# One mutation at a time: a nanobody against a DUF4304 domain-containing protein

The target is a bacterial DUF4304 domain-containing protein, and the binder is a nanobody. Structures and binding effects alike come from a structure prediction model, and nothing here has been tested in a laboratory. Residues are numbered sequentially along each chain, not by an antibody scheme.

Target sequence: MKTIIGEVKGIFSEYGYKKDRNSFWKIENDFYKLINFQHGAYGDYLFVNVGLHPVGLPSLYTGKLEIKEKPKEHECIIRQRMEQIVPIPSLEKALTFPAHENIVQDIIFNFPKVETWLKEWGSWENIANTHFDDIEKIISVVPIIQKKAYFMLKYYCMIKLGRRSEAEKFLNAYSEENSTMDFTLVDCFLNNLLSEI

Starting nanobody: DVQLVESGGGLVQPGGSLRLSCAASESIVSKHIMAWYRQGPGEQRELVAVILKSGKAYYADSVKGRFTISRDNAKNMVYLLMSNLRPEDTAVYYCNRLGHTPWGQGTQVTVSS

Folding the sequences together gives this model.
Amino acid sequence: MKTIIGEVKGIFSEYGYKKDRNSFWKIENDFYKLINFQHGAYGDYLFVNVGLHPVGLPSLYTGKLEIKEKPKEHECIIRQRMEQIVPIPSLEKALTFPAHENIVQDIIFNFPKVETWLKEWGSWENIANTHFDDIEKIISVVPIIQKKAYFMLKYYCMIKLGRRSEAEKFLNAYSEENSTMDFTLVDCFLNNLLSEI
Amino acid sequence: DVQLVESGGGLVQPGGSLRLSCAASESIVSKHIMAWYRQGPGEQRELVAVILKSGKAYYADSVKGRFTISRDNAKNMVYLLMSNLRPEDTAVYYCNRLGHTPWGQGTQVTVSS
Repeated sequence: MKTIIGEVKGIFSEYGYKKDRNSFWKIENDFYKLINFQHGAYGDYLFVNVGLHPVGLPSLYTGKLEIKEKPKEHECIIRQRMEQIVPIPSLEKALTFPAHENIVQDIIFNFPKVETWLKEWGSWENIANTHFDDIEKIISVVPIIQKKAYFMLKYYCMIKLGRRSEAEKFLNAYSEENSTMDFTLVDCFLNNLLSEI
Repeated sequence: DVQLVESGGGLVQPGGSLRLSCAASESIVSKHIMAWYRQGPGEQRELVAVILKSGKAYYADSVKGRFTISRDNAKNMVYLLMSNLRPEDTAVYYCNRLGHTPWGQGTQVTVSS
């Protein structure tokens, strides 16, 4: 019997992804891109997770400034289920029975659109130009630190583009608007970023 | 750079058949997943058929049972056999490496009484 991963893996390799167990990954234009297959312990459900993370950006998942070369799905700052990127009815219920063949076809037919989404968000300029309301639903952090994650992501992208004056204006406006927040982690991040320049 | 040249389109009556051909530059057909797309007037390009490197084929619901994608690796060719054609199949048809650029010029299929 063929597994869902075994039947669809060719589509990911066609787009340059490398396989690592239940995941497919690549680095493209300084962004880490991840497709992750998450099965239930008894094979009774499947989530297909999509992750996107700028190279050099720390993960906020653990509350530490840790930069990983190959972050796990939940460590990617941008993440979304595949069926939330492009409507895929066979994945909406996250059940593998009885829809195995439909899941395979739906992934094959819809992954090119998911790749387009990854190219659009995997852009320093697109992220630097986004607003919180546009990106809020795909930032993969707990709600209490979601705006910090947005700030760090956008600021990082502005600096990578050489838009330092805009980044400093953004920092000042953000600090004034959020003056009661603890910025210790952001300060550490900024110091590390500036030491690399 | 990959070059793809589509041919075999034309005017047919409803219920008719056509066989589209795609001539590809060296060795790409055996190495890649190949697909047929179509684009109707004023519409976005849509995927209609995919053939994996294994030879297994997948089809859009709108063409299942009527269209067959195939390939000849020795001739570096991809084919789309279209049968029981309907007016809504009218479109420019493109052969492609699953959405990669560049696109060919395509071949026009017109289904009209």

## L52Q

The first mutant replaces Leu52, in the nanobody's CDR2, with glutamine, and the modelled interface stays about as good as before. Leu52 packs against the target's Ile108. Gln52 gives up that greasy contact, and its side chain hydrogen-bonds to the backbone of the target's Glu7 instead. In CDR3, Leu98 loses its packing on the target's Tyr15 and His100 its packing on Glu14. The new polar contact probably offsets what is lost. The starting design remains the running best.

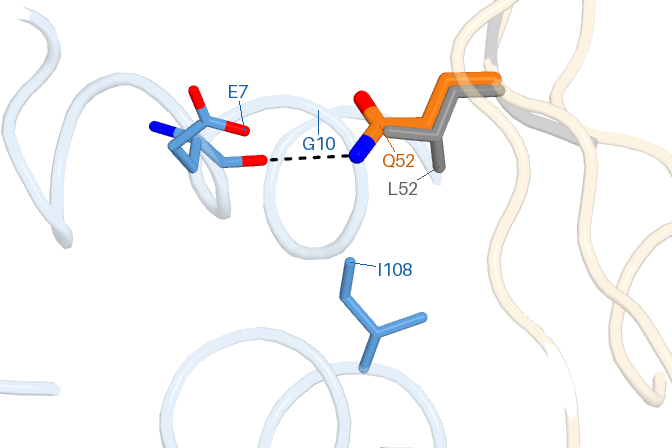
L52Q, with the old side chain in gray, the new one in orange and the target's Glu7, Gly10 and Ile108 in blue. Dashes in these pictures mark polar contacts in a single prediction; the text follows the consensus of the predictions, so the two can differ.

## H100R

His100 sits in CDR3, and changing it to arginine leaves the predicted interface essentially level. The histidine packs on the target's Glu14 and Tyr15. Arg100 forms a salt bridge with Glu14 and also hydrogen-bonds to that residue's backbone, but the neighboring Arg97 loses its own salt bridge with Glu14. One arginine seems to take over the other's job, so little positive-to-negative pairing is gained overall. The starting design is kept.

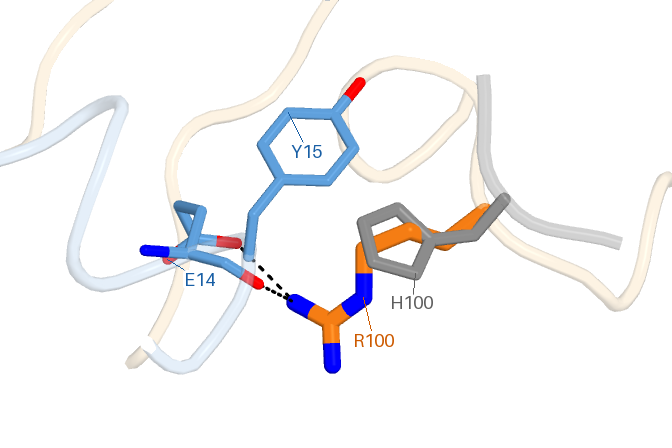
H100R in CDR3, beside the target's Glu14 and Tyr15.

## I33R

With Ile33 of CDR1 changed to arginine, the modelled interface deteriorates severely. The isoleucine packs on the target's Gly10, Ile11 and Glu14, and its backbone hydrogen-bonds to Glu14. For Arg33 the model finds no placement it trusts, so there are no new contacts to read. A likely reason is size and polarity: a long, charged side chain is poorly suited to a spot filled by a compact, greasy one, even with an acidic residue nearby. The mutation is dropped.

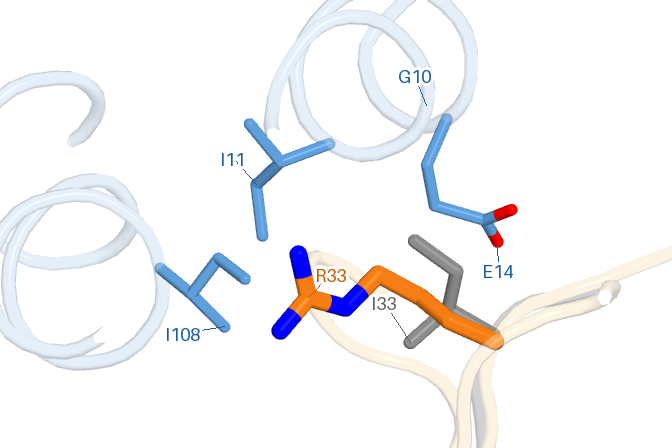
I33R laid onto the earlier design's pose, with the target's Gly10, Ile11, Glu14 and Ile108.

## K31T

Replacing Lys31, also in CDR1, with threonine improves the modelled interface. The contacts do not explain why. Lysine makes only marginal contact with the target's Glu14, and so does threonine. Elsewhere the listed changes are losses: Leu98 no longer makes its backbone hydrogen bond to Tyr15, and His100 no longer packs on Glu14 or Tyr15. On charge alone, losing a lysine near a glutamate would not look helpful. Still, the prediction favors the mutant, and K31T becomes the running best.

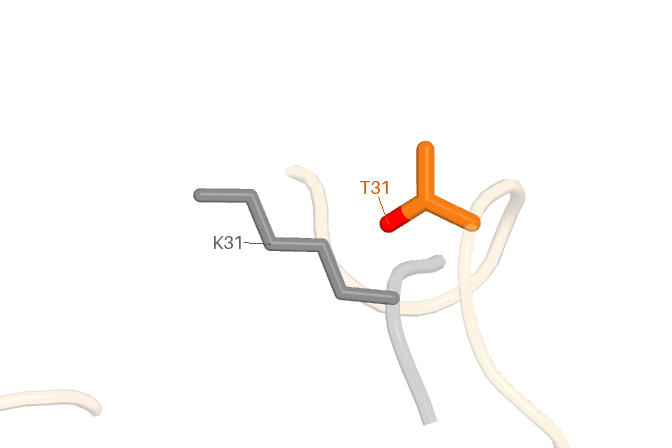
K31T in CDR1, where no target residue is close enough to be drawn.

## I33V

Position 33 returns, this time with valine in place of isoleucine, and the predicted interface gets better. Val33 still packs on the target's Gly10 and Glu14 and keeps the backbone hydrogen bond to Glu14, but drops the contact with Ile11. Leu52 now packs on Ile11, while His32 loses a hydrogen bond to Glu14. Valine is slightly smaller but just as greasy, which may let its neighbors settle more comfortably. The running best now carries K31T + I33V.

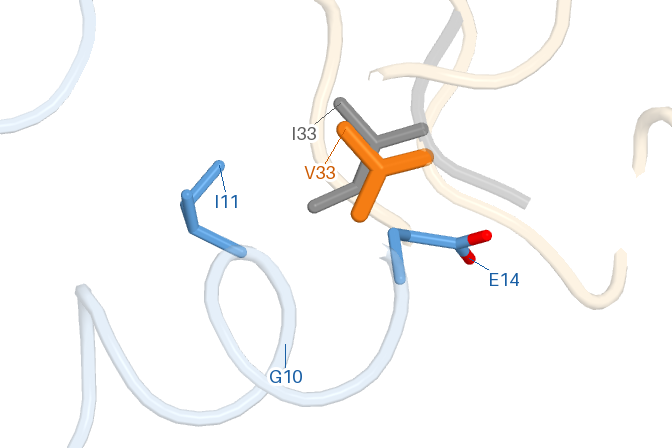
I33V in CDR1, with the target's Gly10, Ile11 and Glu14.

## Y58H

Tyr58 lies in CDR2, and swapping it for histidine weakens the modelled interface. The tyrosine hydrogen-bonds to the target's Glu7 and packs across Val104, Gln105, Ile108 and Phe109. His58 keeps only the packing on Ile108 and Phe109. Its smaller, more polar ring probably covers less of this largely greasy patch. The running best stays unchanged.

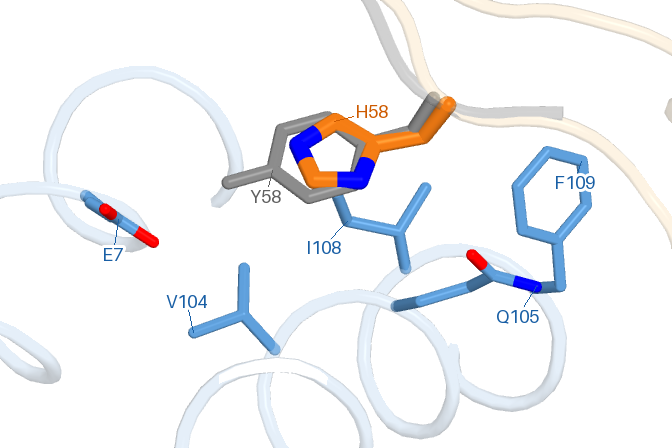
Y58H in CDR2, with the target's Glu7, Val104, Gln105, Ile108 and Phe109.

## H100Y

Tyrosine in place of His100 makes no real difference to the predicted interface. In the running best, the histidine side chain hydrogen-bonds to the backbone of the target's Glu14. Tyr100 holds no lasting contact with the target, and Val33 loses its packing on Gly10, but His32 gains a hydrogen bond to Glu14. That gain may make up for the losses. His100 is retained.

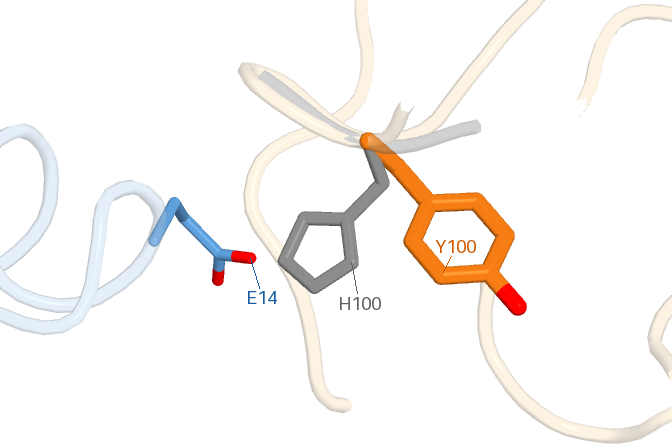
H100Y in CDR3, near the target's Glu14.

## H100K

When His100 becomes lysine, the modelled interface deteriorates. The histidine's hydrogen bond to the backbone of Glu14 disappears, and Lys100 makes only glancing contact with that residue, despite its opposite charge. The missing bond cannot be the whole story, because tyrosine loses it too and holds level. The contacts leave this result partly unexplained, and the running best keeps its histidine.

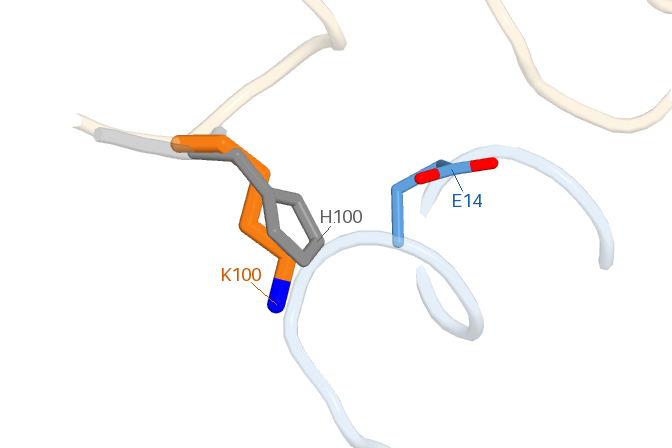
H100K in CDR3, near the target's Glu14.

## Y58F

Phenylalanine at position 58 leaves the predicted interface roughly where it was. The mutation removes tyrosine's hydroxyl group, and with it the hydrogen bond to the target's Glu7. Phe58 keeps all the packing on Val104, Gln105, Ile108 and Phe109, and His32 gains a hydrogen bond to Glu14. Set beside the histidine mutant, this suggests that the broad aromatic ring matters more here than the hydroxyl. With no gain to carry forward, Tyr58 remains.

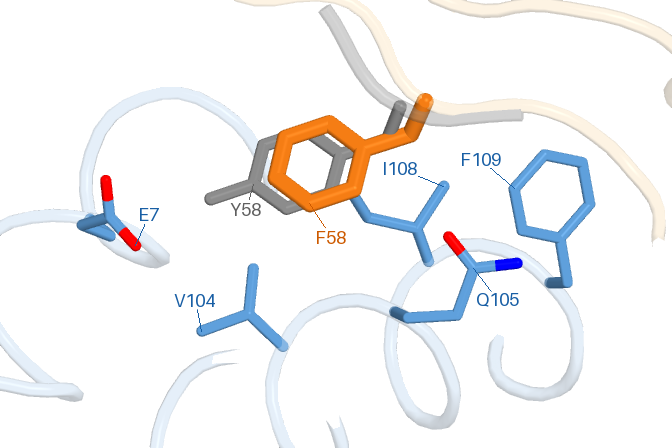
Y58F in CDR2, with the target's Glu7, Val104, Gln105, Ile108 and Phe109.

## L98V

Leu98 belongs to CDR3, and shortening it to valine costs the modelled interface dearly. The leucine packs on the target's Ile11, Glu14 and Tyr15. With Val98, the model no longer settles on a credible binding arrangement. Valine is just as greasy but smaller, so it may fail to fill the space leucine occupies. The mutation is rejected.

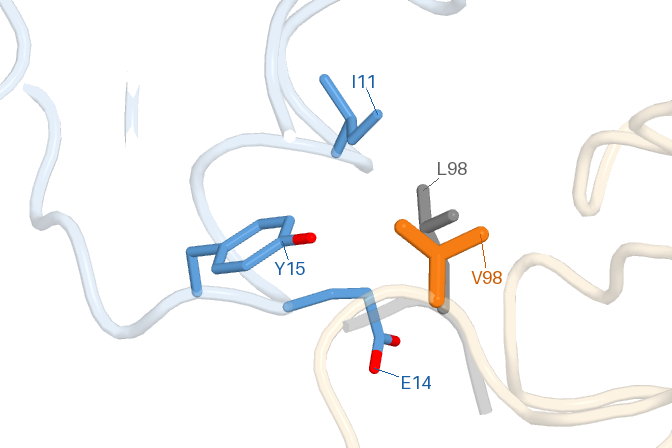
L98V in CDR3, with the target's Ile11, Glu14 and Tyr15.

## R97Y

Changing Arg97, next door in CDR3, to tyrosine causes a large drop in the predicted interface. The arginine forms a salt bridge with the target's Glu14. Tyrosine carries no positive charge to replace it, and the model offers no dependable pose for the mutant. Loss of that charge pairing is a plausible cause. Arg97 stays in the running best.

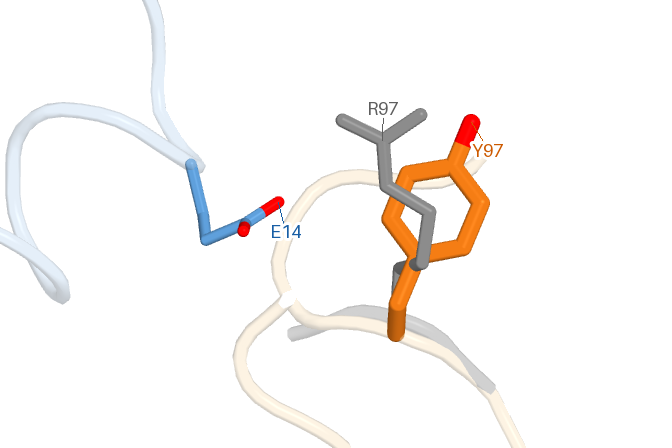
R97Y laid onto the earlier design's pose, with the target's Glu14.

## V33D

Aspartate in place of Val33 sharply worsens the modelled interface. The backbone hydrogen bond to the target's Glu14 survives, but the side chain's packing on Gly10 and Glu14 goes, and Leu98 also lets go of Tyr15. Asp33 brings a negative charge close to the negatively charged Glu14, and repulsion between them probably contributes. The running best keeps valine.

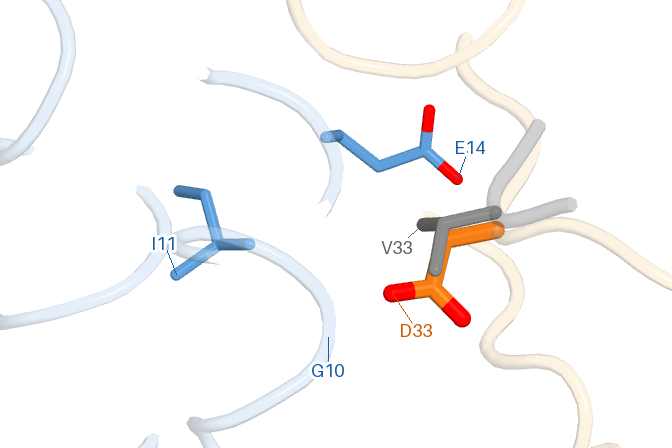
V33D in CDR1, with the target's Gly10, Ile11 and Glu14.

## L52F

Phenylalanine at position 52 of CDR2 is strongly disfavored, with the predicted interface falling far behind. In the running best, Leu52 packs on the target's Ile11. Phe52 is greasy too, but bulkier, and the model cannot place the mutant with confidence. The extra size may simply not fit. Leucine is kept.

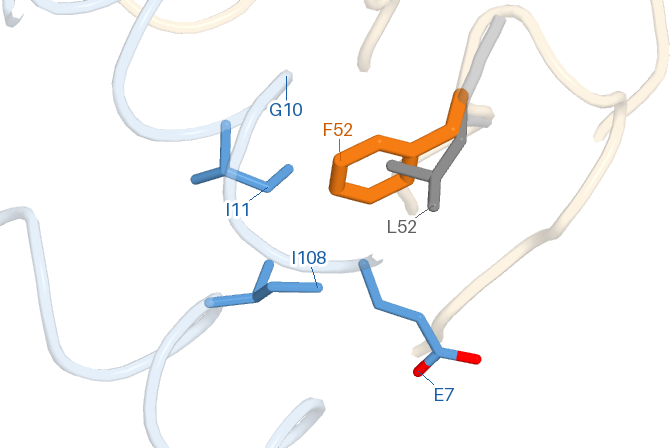
L52F laid onto the earlier design's pose, with the target's Glu7, Gly10, Ile11 and Ile108.

## G99A

Gly99, in CDR3, becomes alanine, and the modelled interface improves. The glycine has no side chain and only brushes the target's Tyr15. Ala99 adds a single methyl group, which packs on that tyrosine. This small greasy contact is a reasonable explanation for the gain. The running best now carries K31T + I33V + G99A.

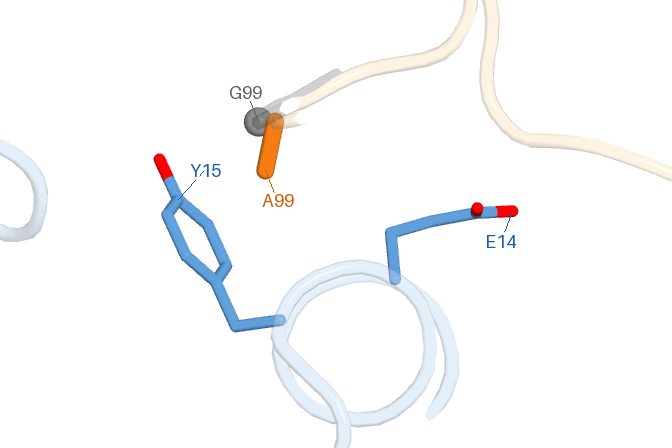
G99A in CDR3, with the target's Glu14 and Tyr15.

## Y59L

Exchanging Tyr59 of CDR2 for leucine barely moves the predicted interface. The contact here is a hydrogen bond from the nanobody's backbone to the target's Gln105, and Leu59 preserves it. Since the side chain makes no listed contact before or after, its identity probably matters little. Tyr59 stays.

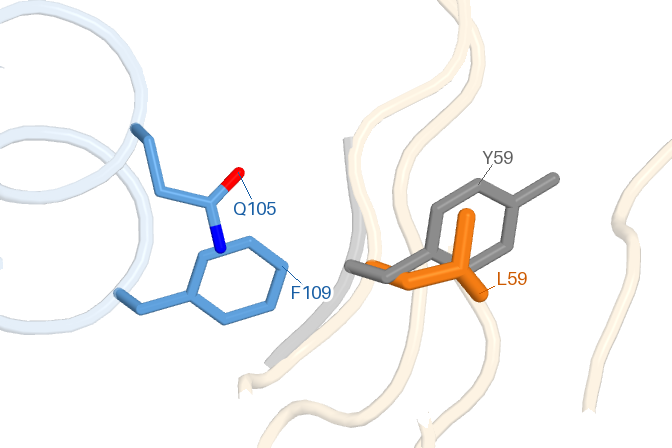
Y59L in CDR2, with the target's Gln105 and Phe109.

## L98W

Tryptophan at position 98 makes the modelled interface much worse, although it touches more of the target. Trp98 keeps leucine's packing on Ile11, Glu14 and Tyr15, adds Ile108, Phe111 and Pro112, and hydrogen-bonds to the backbone of Ile108. Lys53 gains a salt bridge with Glu14, and Ala99 packs on Pro112. Against this, Val33 loses Gly10 and His100 loses Glu14. The large side chain may disturb its neighbors, but these contacts do not account for so big a drop. Leu98 is kept.

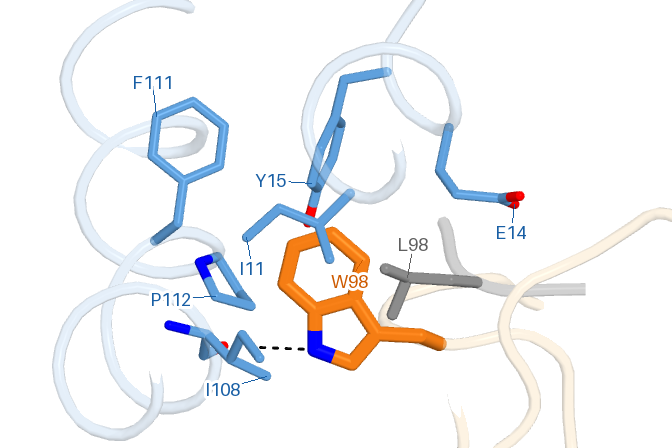
L98W in CDR3, with the target's Ile11, Glu14, Tyr15, Ile108, Phe111 and Pro112.

## Y59M

Methionine at position 59 also leaves the predicted interface much as it was. The backbone hydrogen bond to the target's Gln105 persists, as it does with leucine. The nanobody's Asp61 now lies close to the target's Asp106, a pairing of like charges that has no clear effect on the outcome. The running best does not change.

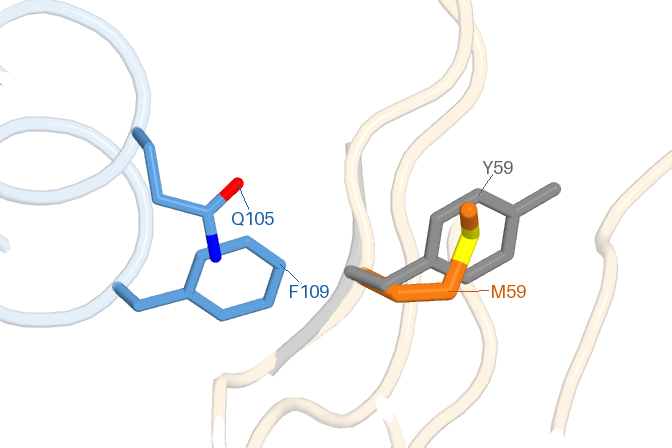
Y59M in CDR2, with the target's Gln105 and Phe109.

## L52G

Cutting Leu52 back to glycine weakens the modelled interface. Leucine's packing on the target's Ile11 vanishes, and Gly52 makes no stable contact of its own. Having no side chain, glycine probably leaves a gap at this spot. Leucine stays.

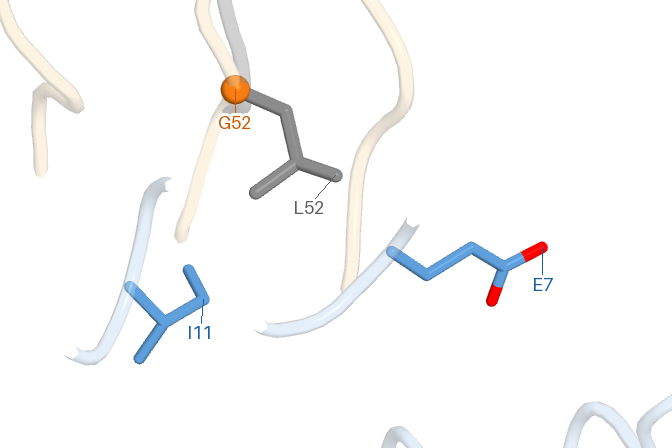
L52G in CDR2, with the target's Glu7 and Ile11.

## The final design

The best design overall is the starting nanobody with K31T + I33V + G99A, and its modelled interface is far better than the original's.

Final nanobody: DVQLVESGGGLVQPGGSLRLSCAASESIVSTHVMAWYRQGPGEQRELVAVILKSGKAYYADSVKGRFTISRDNAKNMVYLLMSNLRPEDTAVYYCNRLAHTPWGQGTQVTVSS

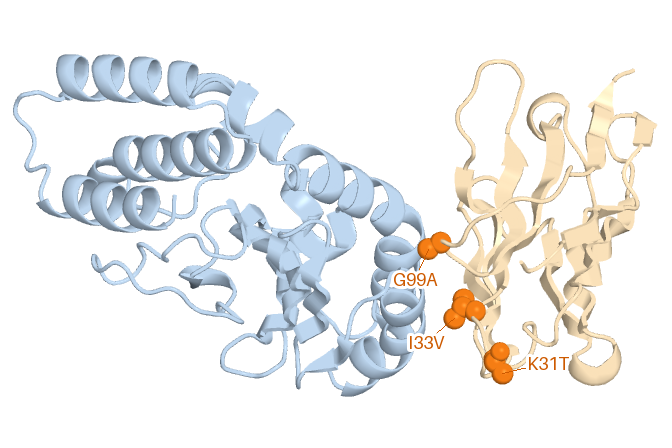
The whole final complex, with the target in pale blue, the nanobody in pale orange and the changed side chains as orange spheres.

## What this target wants from a binder

The target offers a helical surface with greasy patches around Ile11, Tyr15, Ile108 and Phe109, edged by the acidic Glu7, Glu14 and Glu101. The predictions favor a binder that fills the patches with side chains of the right size and keeps negative charge away from the acids.

Position 33 wants a small, greasy side chain: valine beats isoleucine, while arginine and aspartate fare very badly. Position 98 wants leucine, since both the smaller valine and the larger tryptophan are heavily penalized. Position 52 suits leucine, and glutamine held level in the starting design; glycine and phenylalanine are better avoided. Position 58 needs a broad aromatic ring, tyrosine or phenylalanine rather than histidine. At position 99, alanine's small methyl group is preferred to glycine.

Charge needs more caution. Arg97 is worth keeping, though its salt bridge with Glu14 is absent from the final model's contacts, so its exact role is uncertain. Lys56, never varied, pairs with Glu7 and Glu101. Yet extra positive charge is no sure gain: lysine hurts at position 100, arginine there only breaks even, and threonine beats lysine at position 31 for reasons the contacts don't reveal. Position 59 is forgiving, as its backbone does the work.